Client: A loop phenylalanine sits between a helix and a strand at this site on Rpo6, a DNA-directed RNA polymerase subunit from Thermoprotei.

The target sequence is MKDNIISHIKKAEVRYGPLRLTRYEKARIIAARALQLDLGAIPLIDVSKLPKDPVEIAKEELRSGVLPFTLIRRLPNGNEEMIPVAKLIELEKKLFGFVEF

The starting nanobody is QVQLVETGGGSVQAGDSLTLSCAASERISSFDRMGWYRQVPGKEREPVAALDRNGRPINYADSVEGRFTISRDNAKNTMYLRMSSLKPEDTAVYYCAAIEDLGGGSGIAYWGQGTQVTVSS

The two are predicted to dock like this:
């Protein structure tokens, strides 16, 4: 059952918060990465067939699971969980079949 | 691109002192938080100490409180971790981190390559 799989993943990979990036987290990551790209960062994907829009490039970098960022989630009790952004994208694809924006 | 370079690691004896440095490619005062983390092989990376955007210490791990001091020098664009009274339990790879807040309790960490600290008894 999905509940047993989710419980196992939470024990092993993601202890607090949801098993995917929230829409808010996605929007803020895309904005931060788009700014890096606008300032001259080298894209991590092939952009030859993408619009030259840093936001669209950042969105595809995120969807592709290539961003080397670590998400820190701070809980009200002061505890932190550090999760690779690529891992949350991987989990979202496995659990839902696509990355929702 | 944010680049962070840790230096100052090495092998020392229990009771010794060691100071780690983290040089940044961008102004360190522009990040919402900076800190030191450490990792023992096979374990998760854990926080050691952190500075807020004003350079004030905001967290020390219980295991290092009173022994470690975090600071920064904005003119040198460098963050430091002074480690005194080192114990074998402090043996780890130490990572410098710069953190941008995303809001809602989330942040993005940028990491250095790490520097090894080994404390022999």
């Amino acid at each position: 059952m999905k509940d047993n799989i989710i419980s196992h993943i939470k024990k092993a990979e993601v202890r607090y918060g949801p098993l995917r990036l929230t829409r808010y987290e996605k929007a803020r990551i895309i904005a931060a990465r788009a700014l890096q790209l606008d300032l001259g960062a080298i894209p991590l994907i092939d952009v030859s067939k993408l619009p030259k829009d840093p936001v669209e490039i950042a969105k595809e970098e995120l969807r592709s699971g290539v961003l080397p960022f670590t998400l820190i989630r701070r809980l009200p009790n002061g505890n932190e969980e550090m999760i690779p952004v690529a891992k949350l994208i991987e989990l979202e694809k496995k659990l839902f079949g696509f990355v929702e924006f | 691109q944010v680049q962070l370079v840790e230096t100052g690691g090495g092998s020392v004896q229990a009771g010794d002192s060691l100071t780690l440095s983290c040089a940044a490619s961008e102004r360190i005062s522009s990040f919402d938080r900076m800190g030191w983390y450490r990792q023992v092989p096979g374990k998760e990376r854990e926080p050691v100490a952190a500075l807020d955007r004003n350079g004030r210490p905001i967290n020390y791990a219980d295991s290092v409180e009173g022994r470690f001091t975090i600071s920064r020098d904005n003119a040198k664009n460098t963050m430091y971790l002074r480690m005194s009274s080192l114990k074998p339990e402090d043996t780890a790879v130490y990572y410098c981190a710069a953190i941008e807040d995303l809001g809602g309790g989330s942040g993005i960490a940028y990491w250095g390559q790490g520097t090894q600290v080994t404390v022999s008894s």

How do they meet?

Consultant: All structures and binding effects here come from computation, not experiment. Numbering is sequential along each chain, not by antibody convention. The binder's CDR3 pairs backbone to backbone with target T70, I72 and R74, while binder I108 and Y110 rest on that phenylalanine, F69. CDR3 also reaches the target helix running through Y24, R28 and Q36.

Client: What does S106T in CDR3 do?

Consultant: It ranks far higher and becomes the running best. Serine hydrogen-bonds to target E25, whereas threonine only grazes E25, L71, I72 and R74. The contacts don't explain the gain, though a branched side chain may steady the extended backbone.

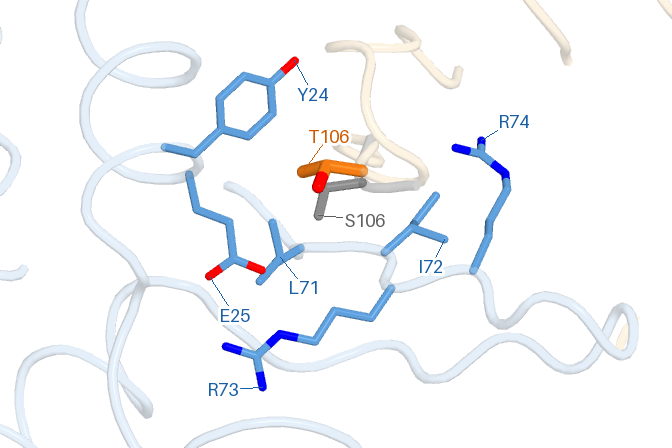
S106T near target E25, L71, I72 and R74, with the old side chain gray, the new one orange and target residues blue. The close-ups each come from a single predicted structure, whose polar contacts are dashed; the discussion ignores those that don't recur across predictions.

Client: And L102D, also in CDR3?

Consultant: The ranking is about level, so leucine stays. Leucine lies against target R28 and makes a backbone hydrogen bond to it. Aspartate instead forms a salt bridge with R28 and hydrogen-bonds to target Y24, perhaps an even trade.

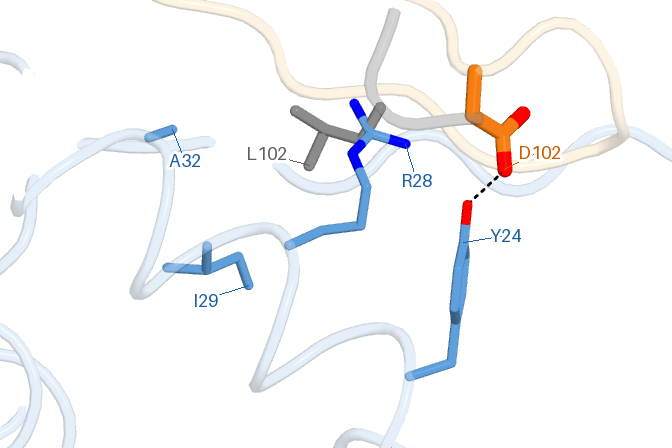
L102D with target Y24, R28, I29 and A32.

Client: What about D101N, L102W, G105D and G107N together?

Consultant: That candidate ranks far worse. Binder position 101 loses its salt bridge to target R74, and 105 swaps a backbone bond to R74 for a salt bridge with R28. W102 moves from R28 to target I29, A32 and F69, while N107 stays paired with I72. No single change can be blamed.

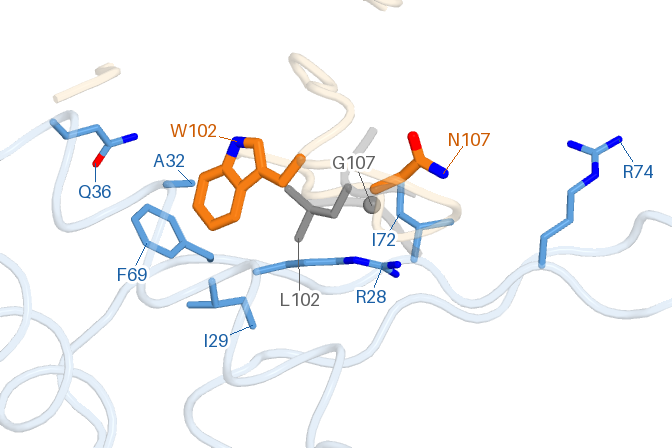
L102W and G107N with target R28, I29, A32, F69 and I72.

Client: How does T106Y fare?

Consultant: It ranks lower. Tyrosine presses on target E25 and R73, more contact than threonine makes, but binder Y110 loses its hydrogen bond to target Q36. The ring may nudge the loop out of place.

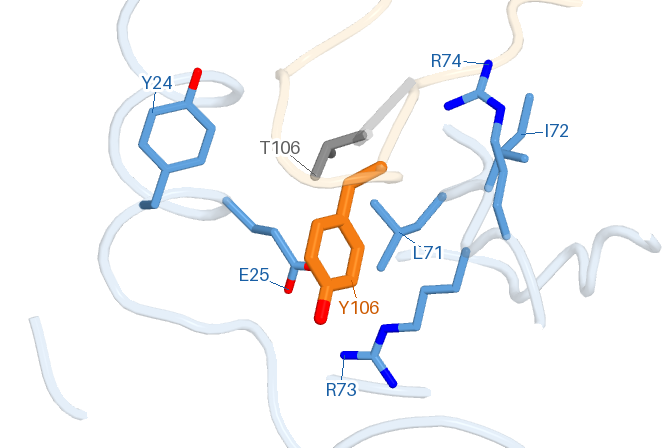
T106Y with target E25, L71 and R73.

Client: Suppose R33S in CDR1 joins G104N, G107Q and Y110N?

Consultant: The combination ranks far lower, with no reliable binding arrangement. It removes the side chains of binder R33, which pairs with target E80, and Y110, which meets Q36 and F69. It also replaces two flexible glycines, so the cause is unresolved.

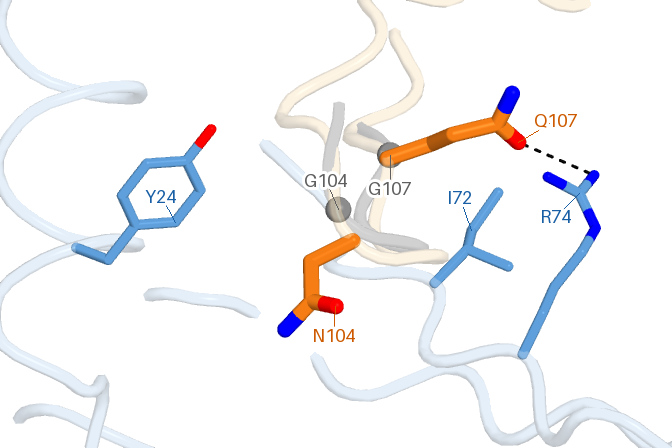
G107Q and G104N with target Y24, I72 and R74.

Client: What happens with Y110T?

Consultant: It is predicted to weaken binding. Tyrosine both hydrogen-bonds to target Q36 and covers F69. Threonine, probably too short, loses the bond and only brushes the ring.

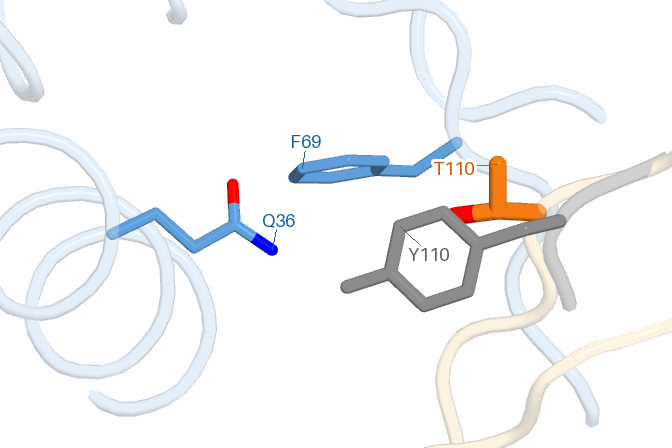
Y110T with target Q36 and F69.

Client: And L102V?

Consultant: Valine ranks far worse. It still leans on target R28, but the backbone bond there disappears, as does binder Y110's bond to Q36. Unlike aspartate, it offers no salt bridge in return, which may explain the difference.

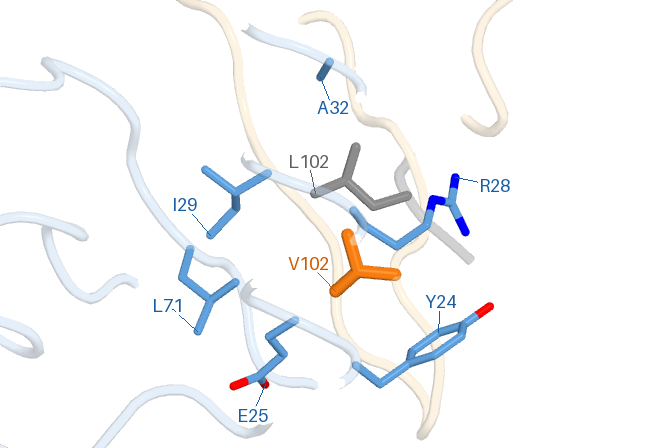
L102V with target Y24, R28, I29 and A32.

Client: Where does T106Q land?

Consultant: It ranks lower than the running best. Glutamine settles against target E25 and L71 and adds a backbone bond to R74. Again, extra contact here doesn't help, suggesting that threonine's compact, branched shape matters more.

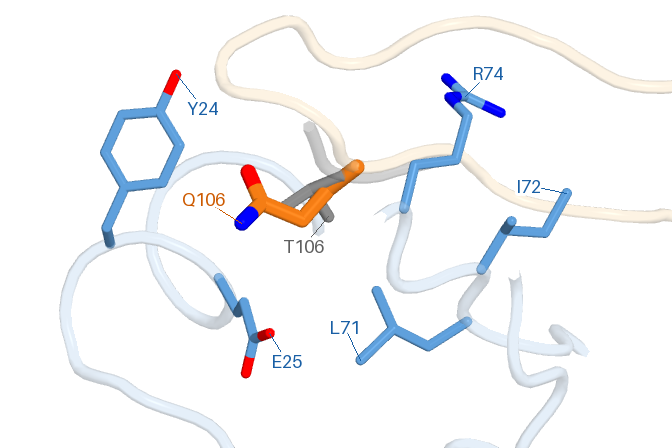
T106Q with target E25, L71 and R74.

Client: What about Y110A?

Consultant: The prediction is much weaker binding. Alanine makes no lasting contact with the target, giving up both the Q36 bond and the cover over F69.

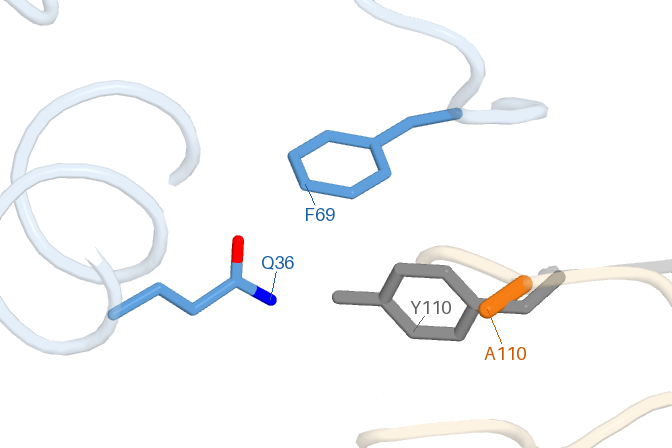
Y110A with target Q36 and F69.

Client: And Y110N alone?

Consultant: It ranks far worse. Asparagine still touches target F69 but misses Q36. In this pose, tyrosine's reach seems necessary to engage both.

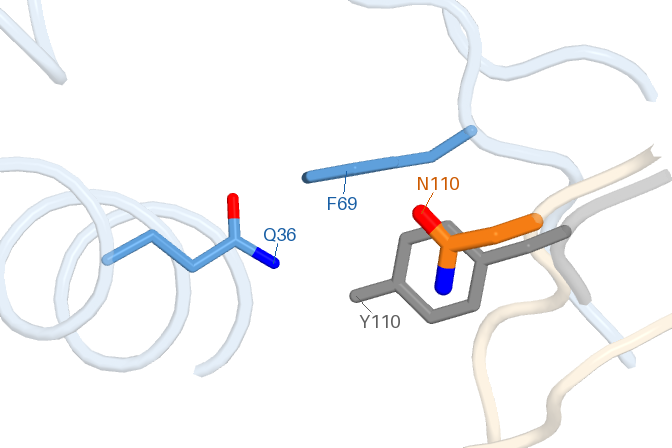
Y110N with target Q36 and F69.

Client: How does G103R in CDR3 compare?

Consultant: This candidate ranks lower. Glycine skims target R28, while arginine lies against Y24 and makes a backbone bond to it. However, binder L102 loses its bond to R28 and Y110 its bond to Q36, which may outweigh the gain.

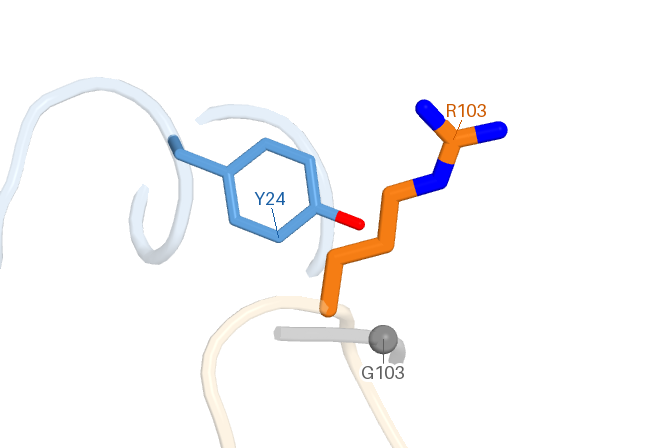
G103R with target Y24.

Client: What does G107F do?

Consultant: It is predicted to strengthen binding, and joins T106 in the running best. The backbone bond to target I72 survives, and the ring now rests on I72 and R74. Covering that strand surface plausibly repays the loss of binder G105's backbone bond to R74.

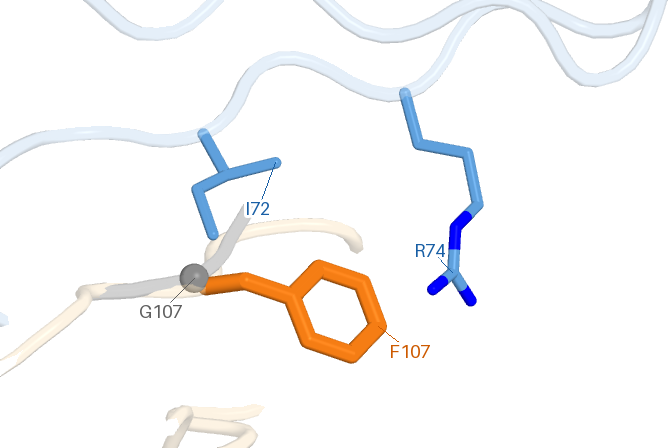
G107F with target I72 and R74.

Client: What about D101Y, G103R, I108L and Y110N together?

Consultant: The set ranks higher, and all four enter the running best. The pose shifts. Binder position 101, previously without steady contact, makes a backbone bond to target R28, while R103 gives up glycine's bond there and lies on Y24. L108 touches target I29 as well as F69, and N110 holds both Q36 and F69. Binder E100 also gains a salt bridge to R28.

G103R and Y110N each rank lower alone on the earlier design, so their effects apparently depend on their surroundings. This candidate cannot apportion the credit.

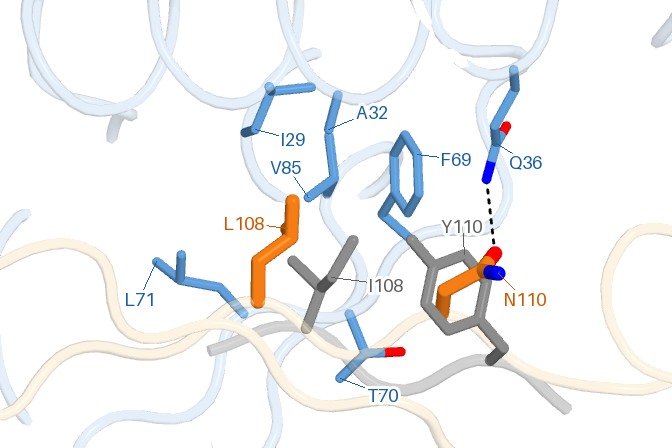
I108L and Y110N with target I29, A32, Q36 and F69.

Client: How about L108E?

Consultant: Glutamate ranks far lower and yields no dependable pose. Leucine sits against target I29 and F69, a nonpolar patch where burying a charge is probably costly.

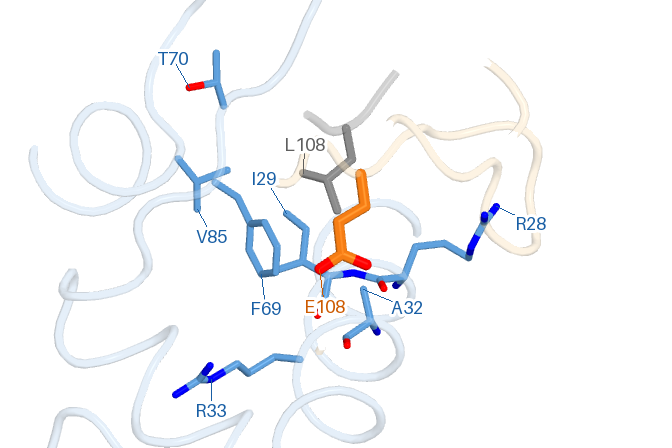
L108E laid onto the earlier design's pose, with target I29, A32 and F69.

Client: And L108D?

Consultant: It also ranks far lower, with the binder's placement uncertain. Aspartate is closer to leucine in shape, but its charge likely suits I29 and F69 no better than glutamate's.

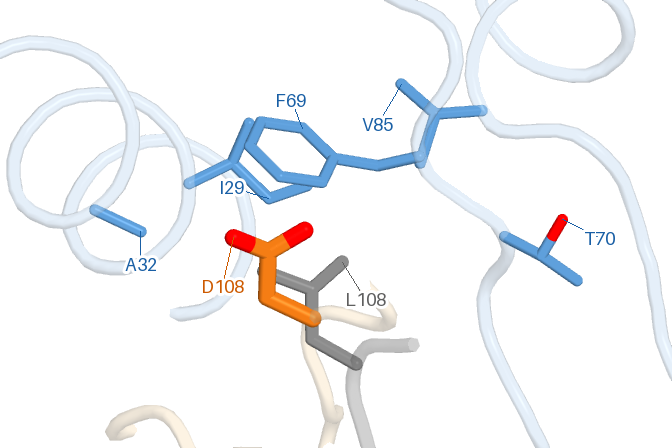
L108D laid onto the earlier design's pose, with target I29, A32 and F69.

Client: What if L108I restores the original residue?

Consultant: That is predicted to weaken binding greatly. Isoleucine still touches target I29 and F69, but binder E100 loses its salt bridge to R28 and L102 its backbone bond to Y24. This isolates leucine as important in this design, perhaps because its branching lets the loop seat against the helix.

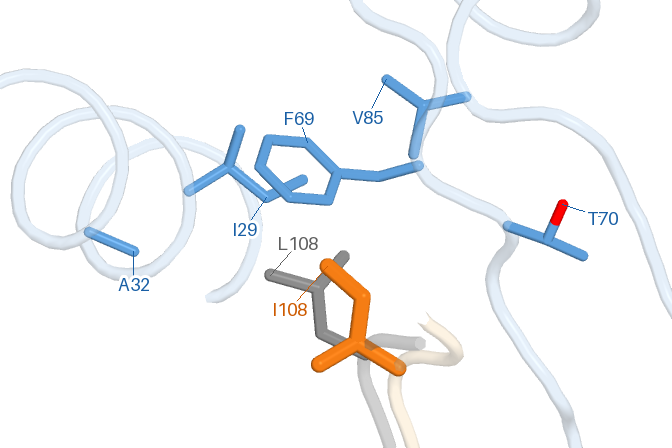
L108I with target I29, A32 and F69.

Client: And A109W in CDR3?

Consultant: Tryptophan ranks far worse, and no convincing complex emerges. Alanine pairs its backbone with target T70 and tucks against I72, where a bulky ring probably has no room.

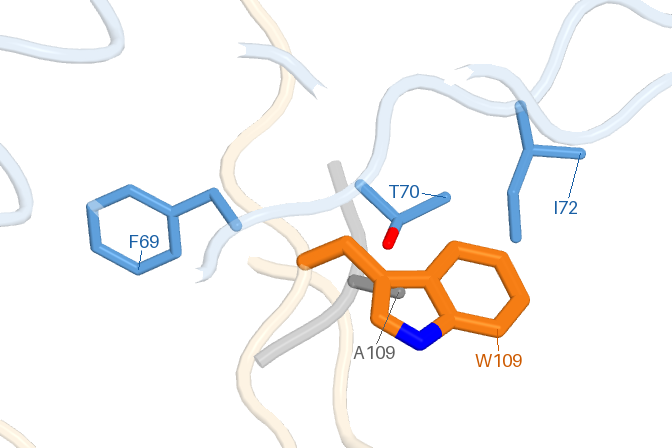
A109W laid onto the earlier design's pose, with target F69, T70 and I72.

Client: Which design is best overall?

Consultant: The one carrying D101Y, G103R, S106T, G107F, I108L and Y110N. It ranks far higher than the start, and its interface is confidently predicted.

Its sequence is QVQLVETGGGSVQAGDSLTLSCAASERISSFDRMGWYRQVPGKEREPVAALDRNGRPINYADSVEGRFTISRDNAKNTMYLRMSSLKPEDTAVYYCAAIEYLRGGTFLANWGQGTQVTVSS

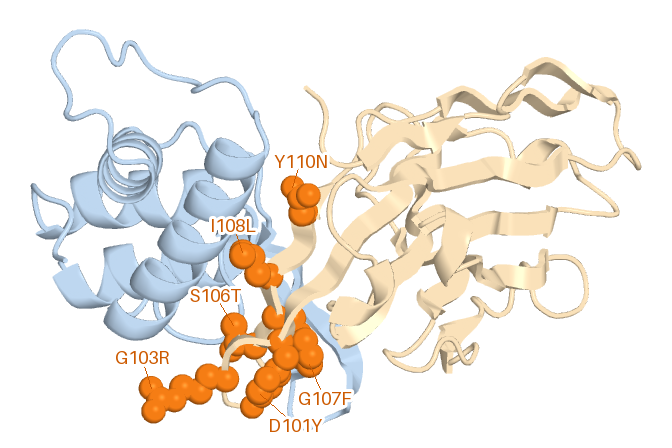
The final complex, with the target pale blue, the binder pale orange and side chains that differ from the start as orange spheres.

Client: So what does this target want from a binder?

Consultant: The predictions favor a CDR3 whose backbone at 105, 107 and 109 pairs with target R74, I72 and T70. Along that stretch they prefer compact threonine at 106, an aromatic ring at 107, leucine at 108 against target I29 and F69, and small alanine at 109.

On the helix side, they favor engaging target R28 and Y24 through binder residues 100 to 103, with leucine at 102, or aspartate in the earlier pose. Binder position 110 does best when it reaches both Q36 and F69, as tyrosine does originally and asparagine does after the shift. Outside CDR3, binder R33 pairs with target E80, and binder Y37 and W111 rest on target M82.

The predictions disfavor valine at 102, long side chains at 106, acidic residues or isoleucine at 108 in the final design, bulk at 109, and anything at 110 that falls short of Q36.